Antibody variants against bacterial arsenate reductase

The target is bacterial arsenate reductase: MALTIWHNPRCSKSRATLALIEAAGIDPEVRRYLDDPPSPAELGATLEALGLQPWELARMGEPLAAELGLSDLRRDATARDEWIAILSANPRLIERPVVITGDGRAALGRPPENVAGLL

The starting antibody Fv, with VH and VL each numbered sequentially, is: VH: EVQLVQSGAEVKKPGESLKISCKGSGYNFLFSFIGWVRQMPGKGLEWMGMISFYRSNKRYSPSFQGQVTISADKSITTAYLQWSSLKASDTAMYYCARIEFTGMGVVSDPWGQGTLVTVSS VL: DIVMTQTPLSSPVTLGQPASISCRSSQSVEDEDGGNYLSWLQQRPGQPPRLLIYKGDERASGVPDRFSGSGAGTDFTLKISRVEAEDVGVYYCMQEKQFPFTFGGGTKVEIK

Folding the sequences together gives this model.
């Protein structure tokens, strides 16, 4: 089974999640999403697999979120595509780690144990 | 090529209003910020504030809050710095710069050529 | 506000010799995700500022390799390995970790 992690090596939860995957005997594709951001289409598909809205995957504590005024952006279907475009263009706003299976399941490794059901 | 082009030098009297501009080209500036920097004669640099073209989100440095107005028109990719009533102490060179938030840092590049504002009676 | 302290205020240098400029911040300009928010600018006489170094040690496009940045946390250094006549000007460090962004007081590099 193919498995991809959107990894930030300086994030402790991202490292712990990668360690859980490796302990299960899986060699995942490690995506450095800060340097290789997901496209809007890819992000949209990933959000569907996560069962999350884009504002639920946004790191709203980031200074950039405040600077862009994201607290004032609508959180409904009319703004969904705008949120996705923002996250794709500003990958530091994407919560990590995201783990994605080749069969279209996904989980957010916060806490890292959330990904156990994918393994 | 990414460029910021500022409006020309201004000679004004105290109490007059002024609006200077910074026009960007050669890049999609939607999520970029344009910052304004003051350099008083013979002095260093100081940030005044910044604005994005995305919904005109803006921040002012505390010492400039209420002293100037920063605005933007995304249809022409232009940021503005405006005084309602100039003072002699507003005499300075004013620069704009593009501020790009990257995944691992911030890049302030390019800079505009500067607009000299002279306020004297 | 993060206070940026530059030393020296003036750096007269013999042509072809190195120059070193120090910048200290009142708090860390790095974040726990590995971000680095320290830049160096050059302002030649009568010209706008020009970005030399960003992220603490990355040269901006078109900047000669005789310019290098180093340091971490609160202590950063700009080095010019061999000063040339065109390097005369004022050099500023700047933090972009938090708004308001702040500059150091500047260091004047001149040929003696």
């Amino acid at each position: 089974m193919a498995l991809t992690i959107w990894h930030n090596p300086r994030c402790s939860k991202s490292r712990a999640t990668l360690a859980l995957i490796e302990a299960a005997g899986i060699d995942p594709e490690v995506r450095r999403y800060l340097d290789d951001p997901p496209s809007p289409a890819e992000l949209g598909a990933t959000l569907e697999a996560l069962g999350l809205q884009p504002w639920e995957l946004a790191r709203m504590g980031e200074p950039l979120a405040a600077e862009l005024g994201l607290s004032d952006l609508r959180r409904d279907a009319t703004a969904r595509d705008e949120w996705i475009a923002i996250l794709s263009a500003n990958p530091r706003l994407i919560e990590r780690p995201v783990v994605i299976t080749g069969d279209g399941r996904a989980a957010l490794g916060r806490p890292p144990e959330n990904v156990a059901g994918l393994l | 090529e990414v460029q910021l082009v500022q409006s020309g030098a201004e000679v004004k009297k105290p109490g007059e209003s002024l609006k200077i501009s910074c026009k960007g080209s050669g890049y999609n500036f939607l999520f970029s910020f344009i910052g304004w920097v003051r350099q008083m004669p013979g002095k260093g640099l100081e940030w005044m504030g910044m604005i994005s073209f995305y919904r005109s989100n803006k921040r002012y440095s505390p010492s400039f809050q209420g002293q100037v107005t920063i605005s933007a028109d995304k249809s022409i990719t232009t940021a503005y710095l405006q005084w309602s009533s100039l003072k002699a102490s507003d005499t300075a060179m004013y620069y704009c710069a593009r501020i790009e938030f990257t995944g691992m840092g911030v890049v302030s590049d390019p800079w505009g050529q500067g607009t000299l504002v002279t306020v004297s009676s | 506000d993060i206070v940026m302290t530059q030393t020296p205020l003036s750096s007269p240098v013999t042509l072809g010799q190195p120059a070193s400029i120090s910048c200290r911040s009142s708090q860390s300009v790095e974040d726990e995700d590995g971000g680095n928010y320290l830049s160096w600018l050059q302002q030649r006489p009568g010209q706008p500022p020009r970005l030399l170094i960003y992220k603490g040690d990355e040269r901006a496009s078109g900047v000669p390799d005789r310019f290098s940045g180093s340091g971490a946390g609160t202590d950063f250094t700009l080095k010019i390995s061999r000063v040339e006549a065109e390097d005369v000007g004022v050099y500023y460090c700047m933090q972009e970790k938090q708004f308001p962004f702040t500059f150091g007081g500047g260091t004047k590099v001149e040929i003696k």

Every structure and every effect on binding here is a prediction model's presumably reasonable guess, and none has been measured.

The first round swaps VH arginine 55 to phenylalanine in CDR-H2. The starting design, our baseline, cannot be placed reliably on the target, so the arginine's partners are unknown. The variant behaves as a poorer predicted binder and is set aside. Its placement is also uncertain, leaving no contacts to explain the drop.

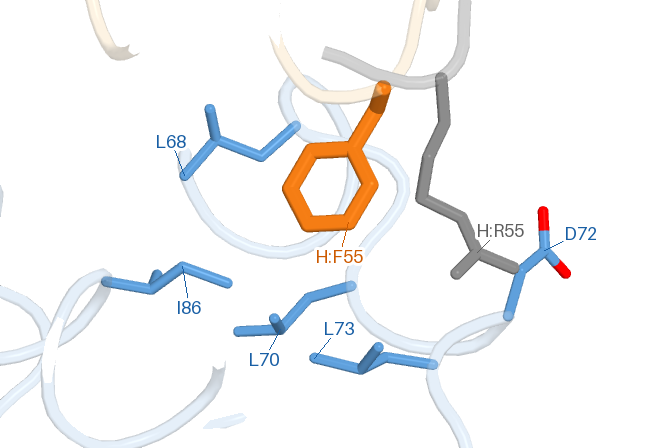
VH arginine 55 to phenylalanine, with the old side chain in gray, the new one in orange, and target Leu68, Leu70, Asp72, Leu73 and Ile86 in blue. Here and below, any dashes link polar atoms that lie close in one sampled model; the text goes by what most predictions agree on, which may be fewer bonds.

The second round swaps VH threonine 102 to leucine in CDR-H3, again with no dependable contacts to start from. The predicted verdict is an improved binder, which becomes the baseline. The complex now has a defined arrangement, with the backbone of VH Leu102 hydrogen bonding to target Arg92. Since that bond does not involve the side chain, leucine may help indirectly, by shaping the loop.

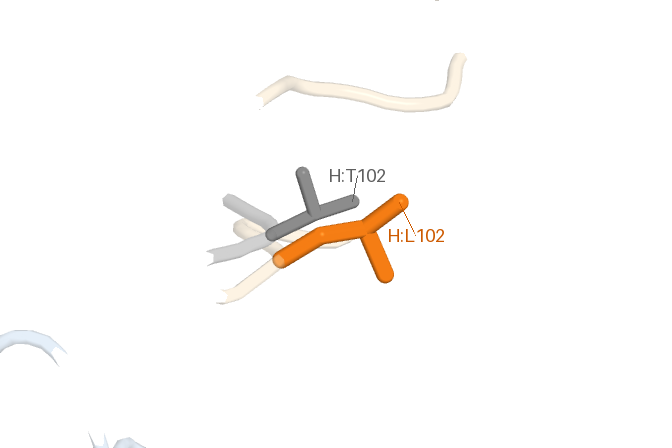
VH threonine 102 to leucine, with no target residue near enough to be drawn.

Round three swaps VH tyrosine 54 to phenylalanine. This CDR-H2 tyrosine lies against target Leu68, Glu82 and Ile86 and hydrogen bonds to Glu82. The interface is expected to become far weaker, so tyrosine stays. The antibody no longer has a reliable placement. Only a hydroxyl has been removed, which suggests that its bond to the glutamate is an important anchor.

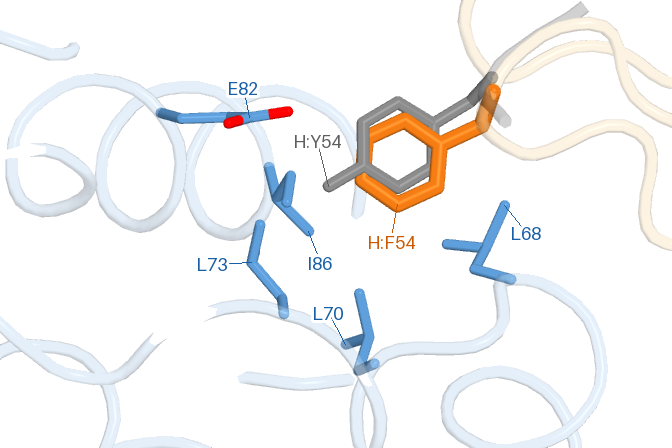
VH tyrosine 54 to phenylalanine, among target Leu68, Leu70, Leu73, Glu82 and Ile86.

Round four swaps the same VH tyrosine 54, with the same partners, to leucine. This variant behaves as a severely compromised binder in the prediction, and the baseline stands. Again no trustworthy complex emerges. Leucine offers neither ring nor hydroxyl, and hydrophobicity alone appears insufficient here.

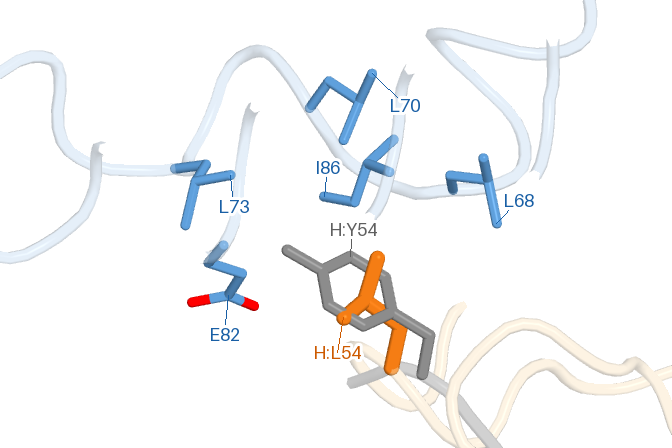
VH tyrosine 54 to leucine, among target Leu68, Leu70, Leu73, Glu82 and Ile86.

Round five swaps VH phenylalanine 101 to tyrosine in CDR-H3, where the ring rests on target Leu64 and Arg92. The computed verdict is a better binder, and the swap is kept. Tyrosine preserves both contacts and adds a hydrogen bond to target Glu67. Nearby, VH Asn57 gains a hydrogen bond to that glutamate's backbone, while VH Arg59 stops resting against it. The hydroxyl probably helps by offering the acidic neighbor a polar partner without disturbing the ring.

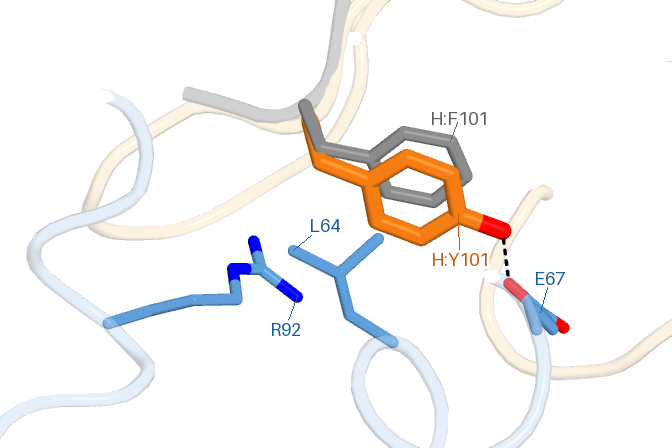
VH phenylalanine 101 to tyrosine, beside target Leu64, Glu67 and Arg92.

Round six swaps VH glycine 105 to alanine, at a CDR-H3 position whose backbone hydrogen bonds to target Arg92. The modelled interface becomes neither clearly stronger nor weaker, and the baseline keeps glycine. The backbone bond survives, so the added methyl seems tolerated. A close approach between two negative charges, VL Glu32 and target Glu62, disappears without evident benefit.

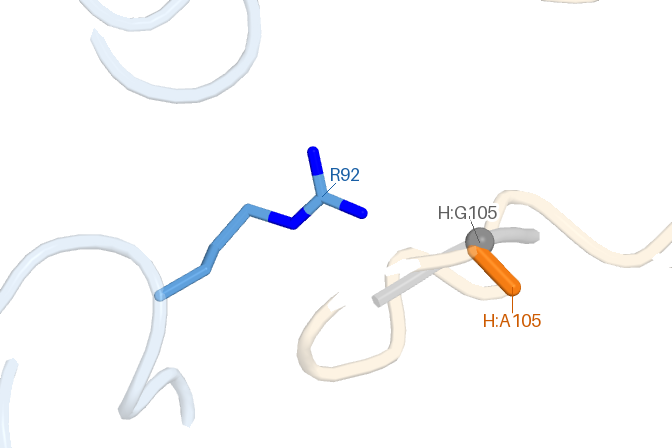
VH glycine 105 to alanine, beside target Arg92.

Round seven swaps VH tyrosine 101 to isoleucine. The tyrosine contacts target Leu64 and Arg92 and hydrogen bonds to Glu67. The variant is predicted to bind less well and is dropped. Isoleucine retains only the Leu64 contact, probably because a short, branched, nonpolar side chain cannot reach the two charged neighbors.

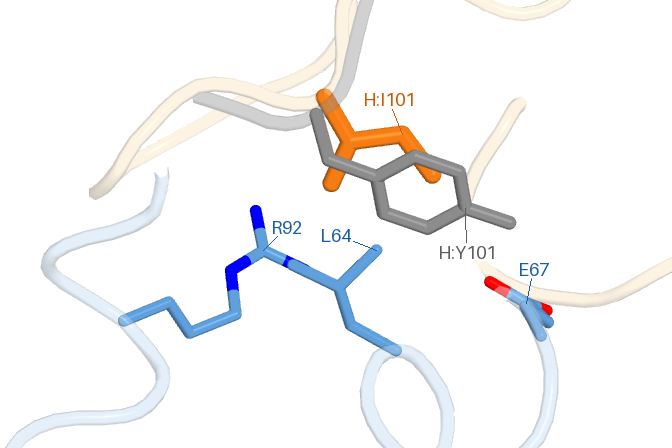
VH tyrosine 101 to isoleucine, beside target Leu64, Glu67 and Arg92.

Round eight swaps VH glycine 103 to proline in CDR-H3. The glycine only grazes target Leu34 and Arg92. The verdict is improved predicted binding, and proline joins the baseline. Its ring sits against target Leu34, and VL Glu32 is no longer close to the like charge of target Glu62. Proline restricts the backbone where glycine leaves it flexible, so it may both add hydrophobic contact and steady the loop.

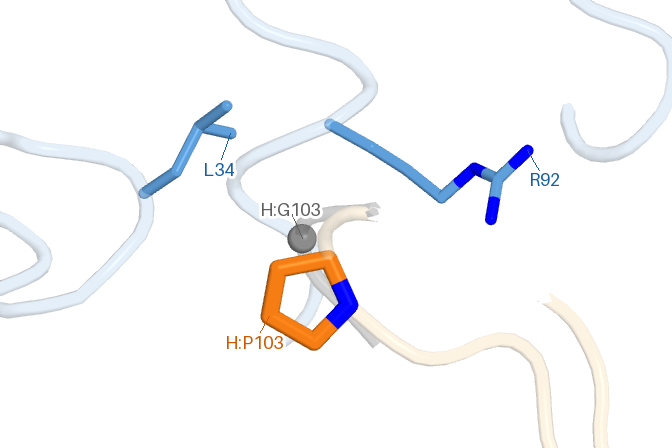
VH glycine 103 to proline, near target Leu34 and Arg92.

Round nine swaps VH phenylalanine 33 to arginine in CDR-H1. The phenylalanine presses against target Leu64, Glu67 and Leu68. Under this swap the computed interface becomes much weaker, so the baseline is unchanged. The variant cannot be positioned with confidence. Arginine could in principle pair with the glutamate, but its charge likely suits the two leucines poorly.

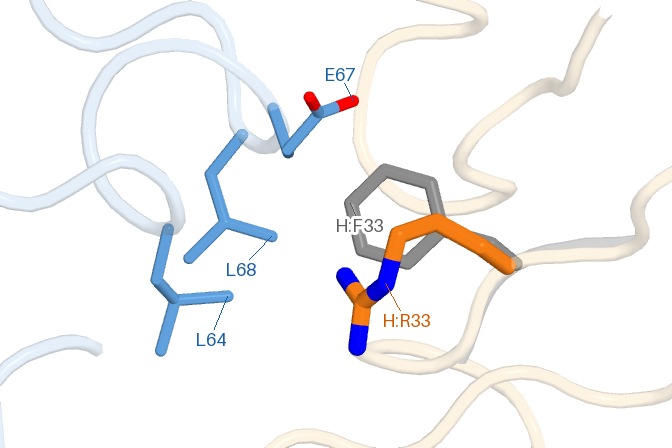
VH phenylalanine 33 to arginine, facing target Leu64, Glu67 and Leu68.

Round ten swaps VH tyrosine 101 back to phenylalanine. In the present baseline, the tyrosine lies against target Leu64, Glu67 and Arg92, though without the earlier hydrogen bond. The variant behaves as a weaker modelled binder, and tyrosine is retained. Phenylalanine keeps Leu64 and Arg92 but loses Glu67. The hydroxyl end therefore seems useful even when no distinct hydrogen bond appears.

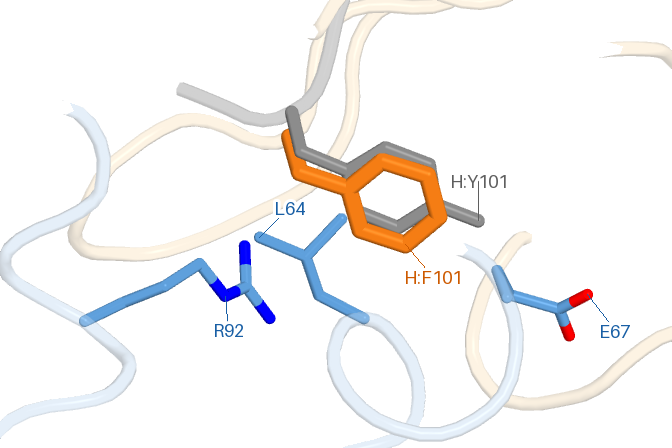
VH tyrosine 101 to phenylalanine, beside target Leu64, Glu67 and Arg92.

Round eleven swaps VL glycine 35 to tyrosine in CDR-L1, where the glycine just brushes target Arg10. The predicted verdict is a stronger binder, and the swap is carried forward. The tyrosine now lies against Arg10. Aromatic rings are good partners for arginine's long chain and flat charged group, which plausibly accounts for the gain.

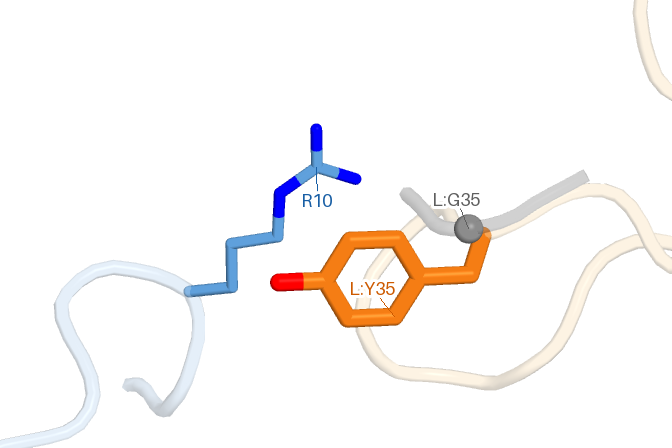
VL glycine 35 to tyrosine, beside target Arg10.

Round twelve swaps VL phenylalanine 99 to valine in CDR-L3. The phenylalanine makes only glancing contact with target Glu67. The interface is expected to become stronger, and valine enters the baseline. It touches Glu67 just as lightly, while VH Asn57 loses a hydrogen bond to the backbone of target Ala66. These contacts do not explain the improvement.

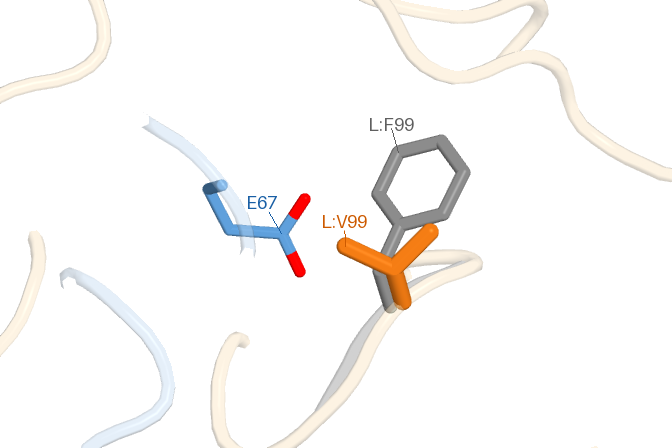
VL phenylalanine 99 to valine, near target Glu67.

Round thirteen swaps VH phenylalanine 33 to serine, replacing the ring that meets target Leu64, Glu67 and Leu68. The variant behaves as a far poorer predicted binder and is discarded. Serine makes no consistent contact with the target, and VH Asn57 comes off target Leu68. VH Ser52 gains a hydrogen bond to the backbone of target Glu67, while VH Arg55 and Tyr101 settle against target Gly69 and Glu67, respectively. These gains apparently cannot replace a large nonpolar ring, a reading that also fits the arginine variant.

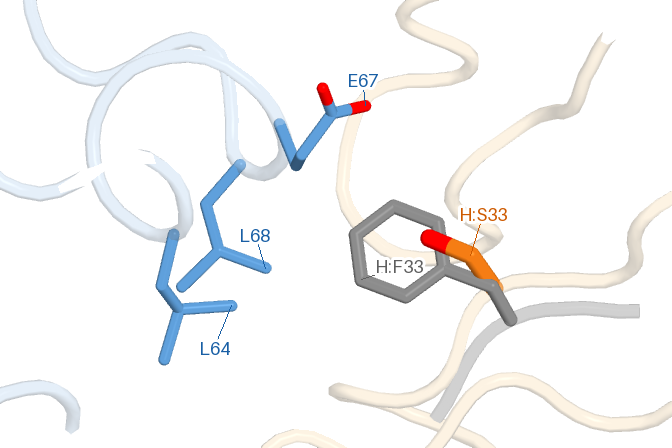
VH phenylalanine 33 to serine, facing target Leu64, Glu67 and Leu68.

Round fourteen swaps VH tyrosine 54 to histidine. The tyrosine still contacts target Leu68, Glu82 and Ile86, with its hydrogen bond to Glu82. The computed verdict is an impaired binder, and the baseline holds. Histidine keeps only Ile86. Elsewhere, VH Arg55 gains contact with target Leu73, and VH Phe31 loses target Asn90. Together with the phenylalanine and leucine variants, this suggests that the site calls for both tyrosine's length and its hydrogen-bonding tip.

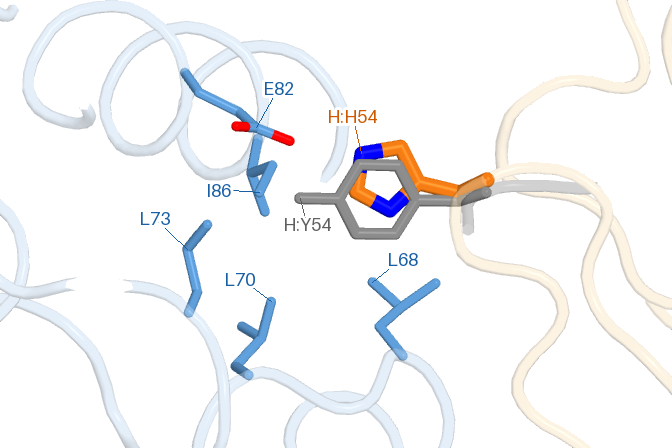
VH tyrosine 54 to histidine, among target Leu68, Leu70, Leu73, Glu82 and Ile86.

The best design of the series carries VH Tyr101, Leu102 and Pro103 with VL Tyr35 and Val99. It is predicted to bind far better than the start, through a confidently modelled interface.

Its sequence is: VH: EVQLVQSGAEVKKPGESLKISCKGSGYNFLFSFIGWVRQMPGKGLEWMGMISFYRSNKRYSPSFQGQVTISADKSITTAYLQWSSLKASDTAMYYCARIEYLPMGVVSDPWGQGTLVTVSS VL: DIVMTQTPLSSPVTLGQPASISCRSSQSVEDEDGYNYLSWLQQRPGQPPRLLIYKGDERASGVPDRFSGSGAGTDFTLKISRVEAEDVGVYYCMQEKQVPFTFGGGTKVEIK

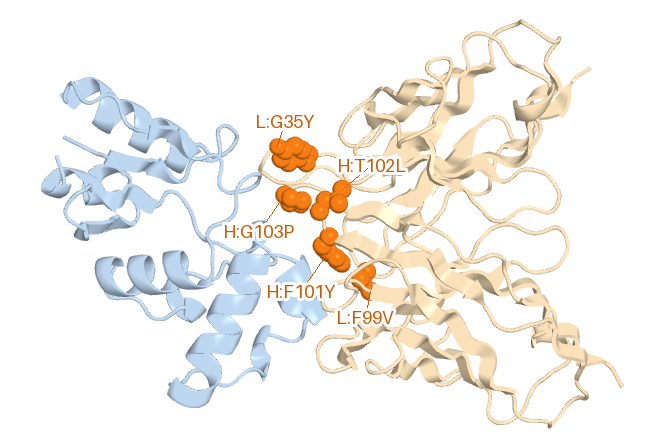
The whole final complex, with the target in pale blue, the antibody in pale orange, and the side chains that differ from the start as orange spheres.

Against this target, the predictions favor aromatic side chains on the helical surface around target Leu64, Leu68 and Ile86. VH Phe33 covers the two leucines, and VH Tyr54 combines hydrophobic contact with a hydrogen bond to target Glu82. VH Phe31, which is never varied, extends the coverage to target Ala89 and Asn90. At the charged edge of this patch, target Glu67 meets VH Met50 and forms a salt bridge with VH Arg59.

In CDR-H3, the predictions favor tyrosine at VH 101, against target Leu64 and Arg92, although its Glu67 contact comes and goes and is absent from the final model. They also favor leucine at VH 102 and proline at VH 103. The backbones of VH Leu102 and Gly105 hold target Arg92, while VH Pro103 and Met104 cover target Leu34. Alanine serves about as well as glycine at VH 105.

CDR-L1 meets a group of target arginines, and a ring at VL 35 is favored over glycine beside target Arg10. The modelled salt bridges from VL Glu32 to target Arg59 and from VL Asp33 to target Arg96 suggest keeping those acids, though no round tests them. Valine is preferred to phenylalanine at VL 99, for no clear reason.

The predictions argue most strongly against arginine or serine at VH 33 and phenylalanine or leucine at VH 54. They also disfavor histidine at VH 54 and isoleucine or phenylalanine at VH 101, so at both of these positions the side chain to keep is tyrosine, hydroxyl included.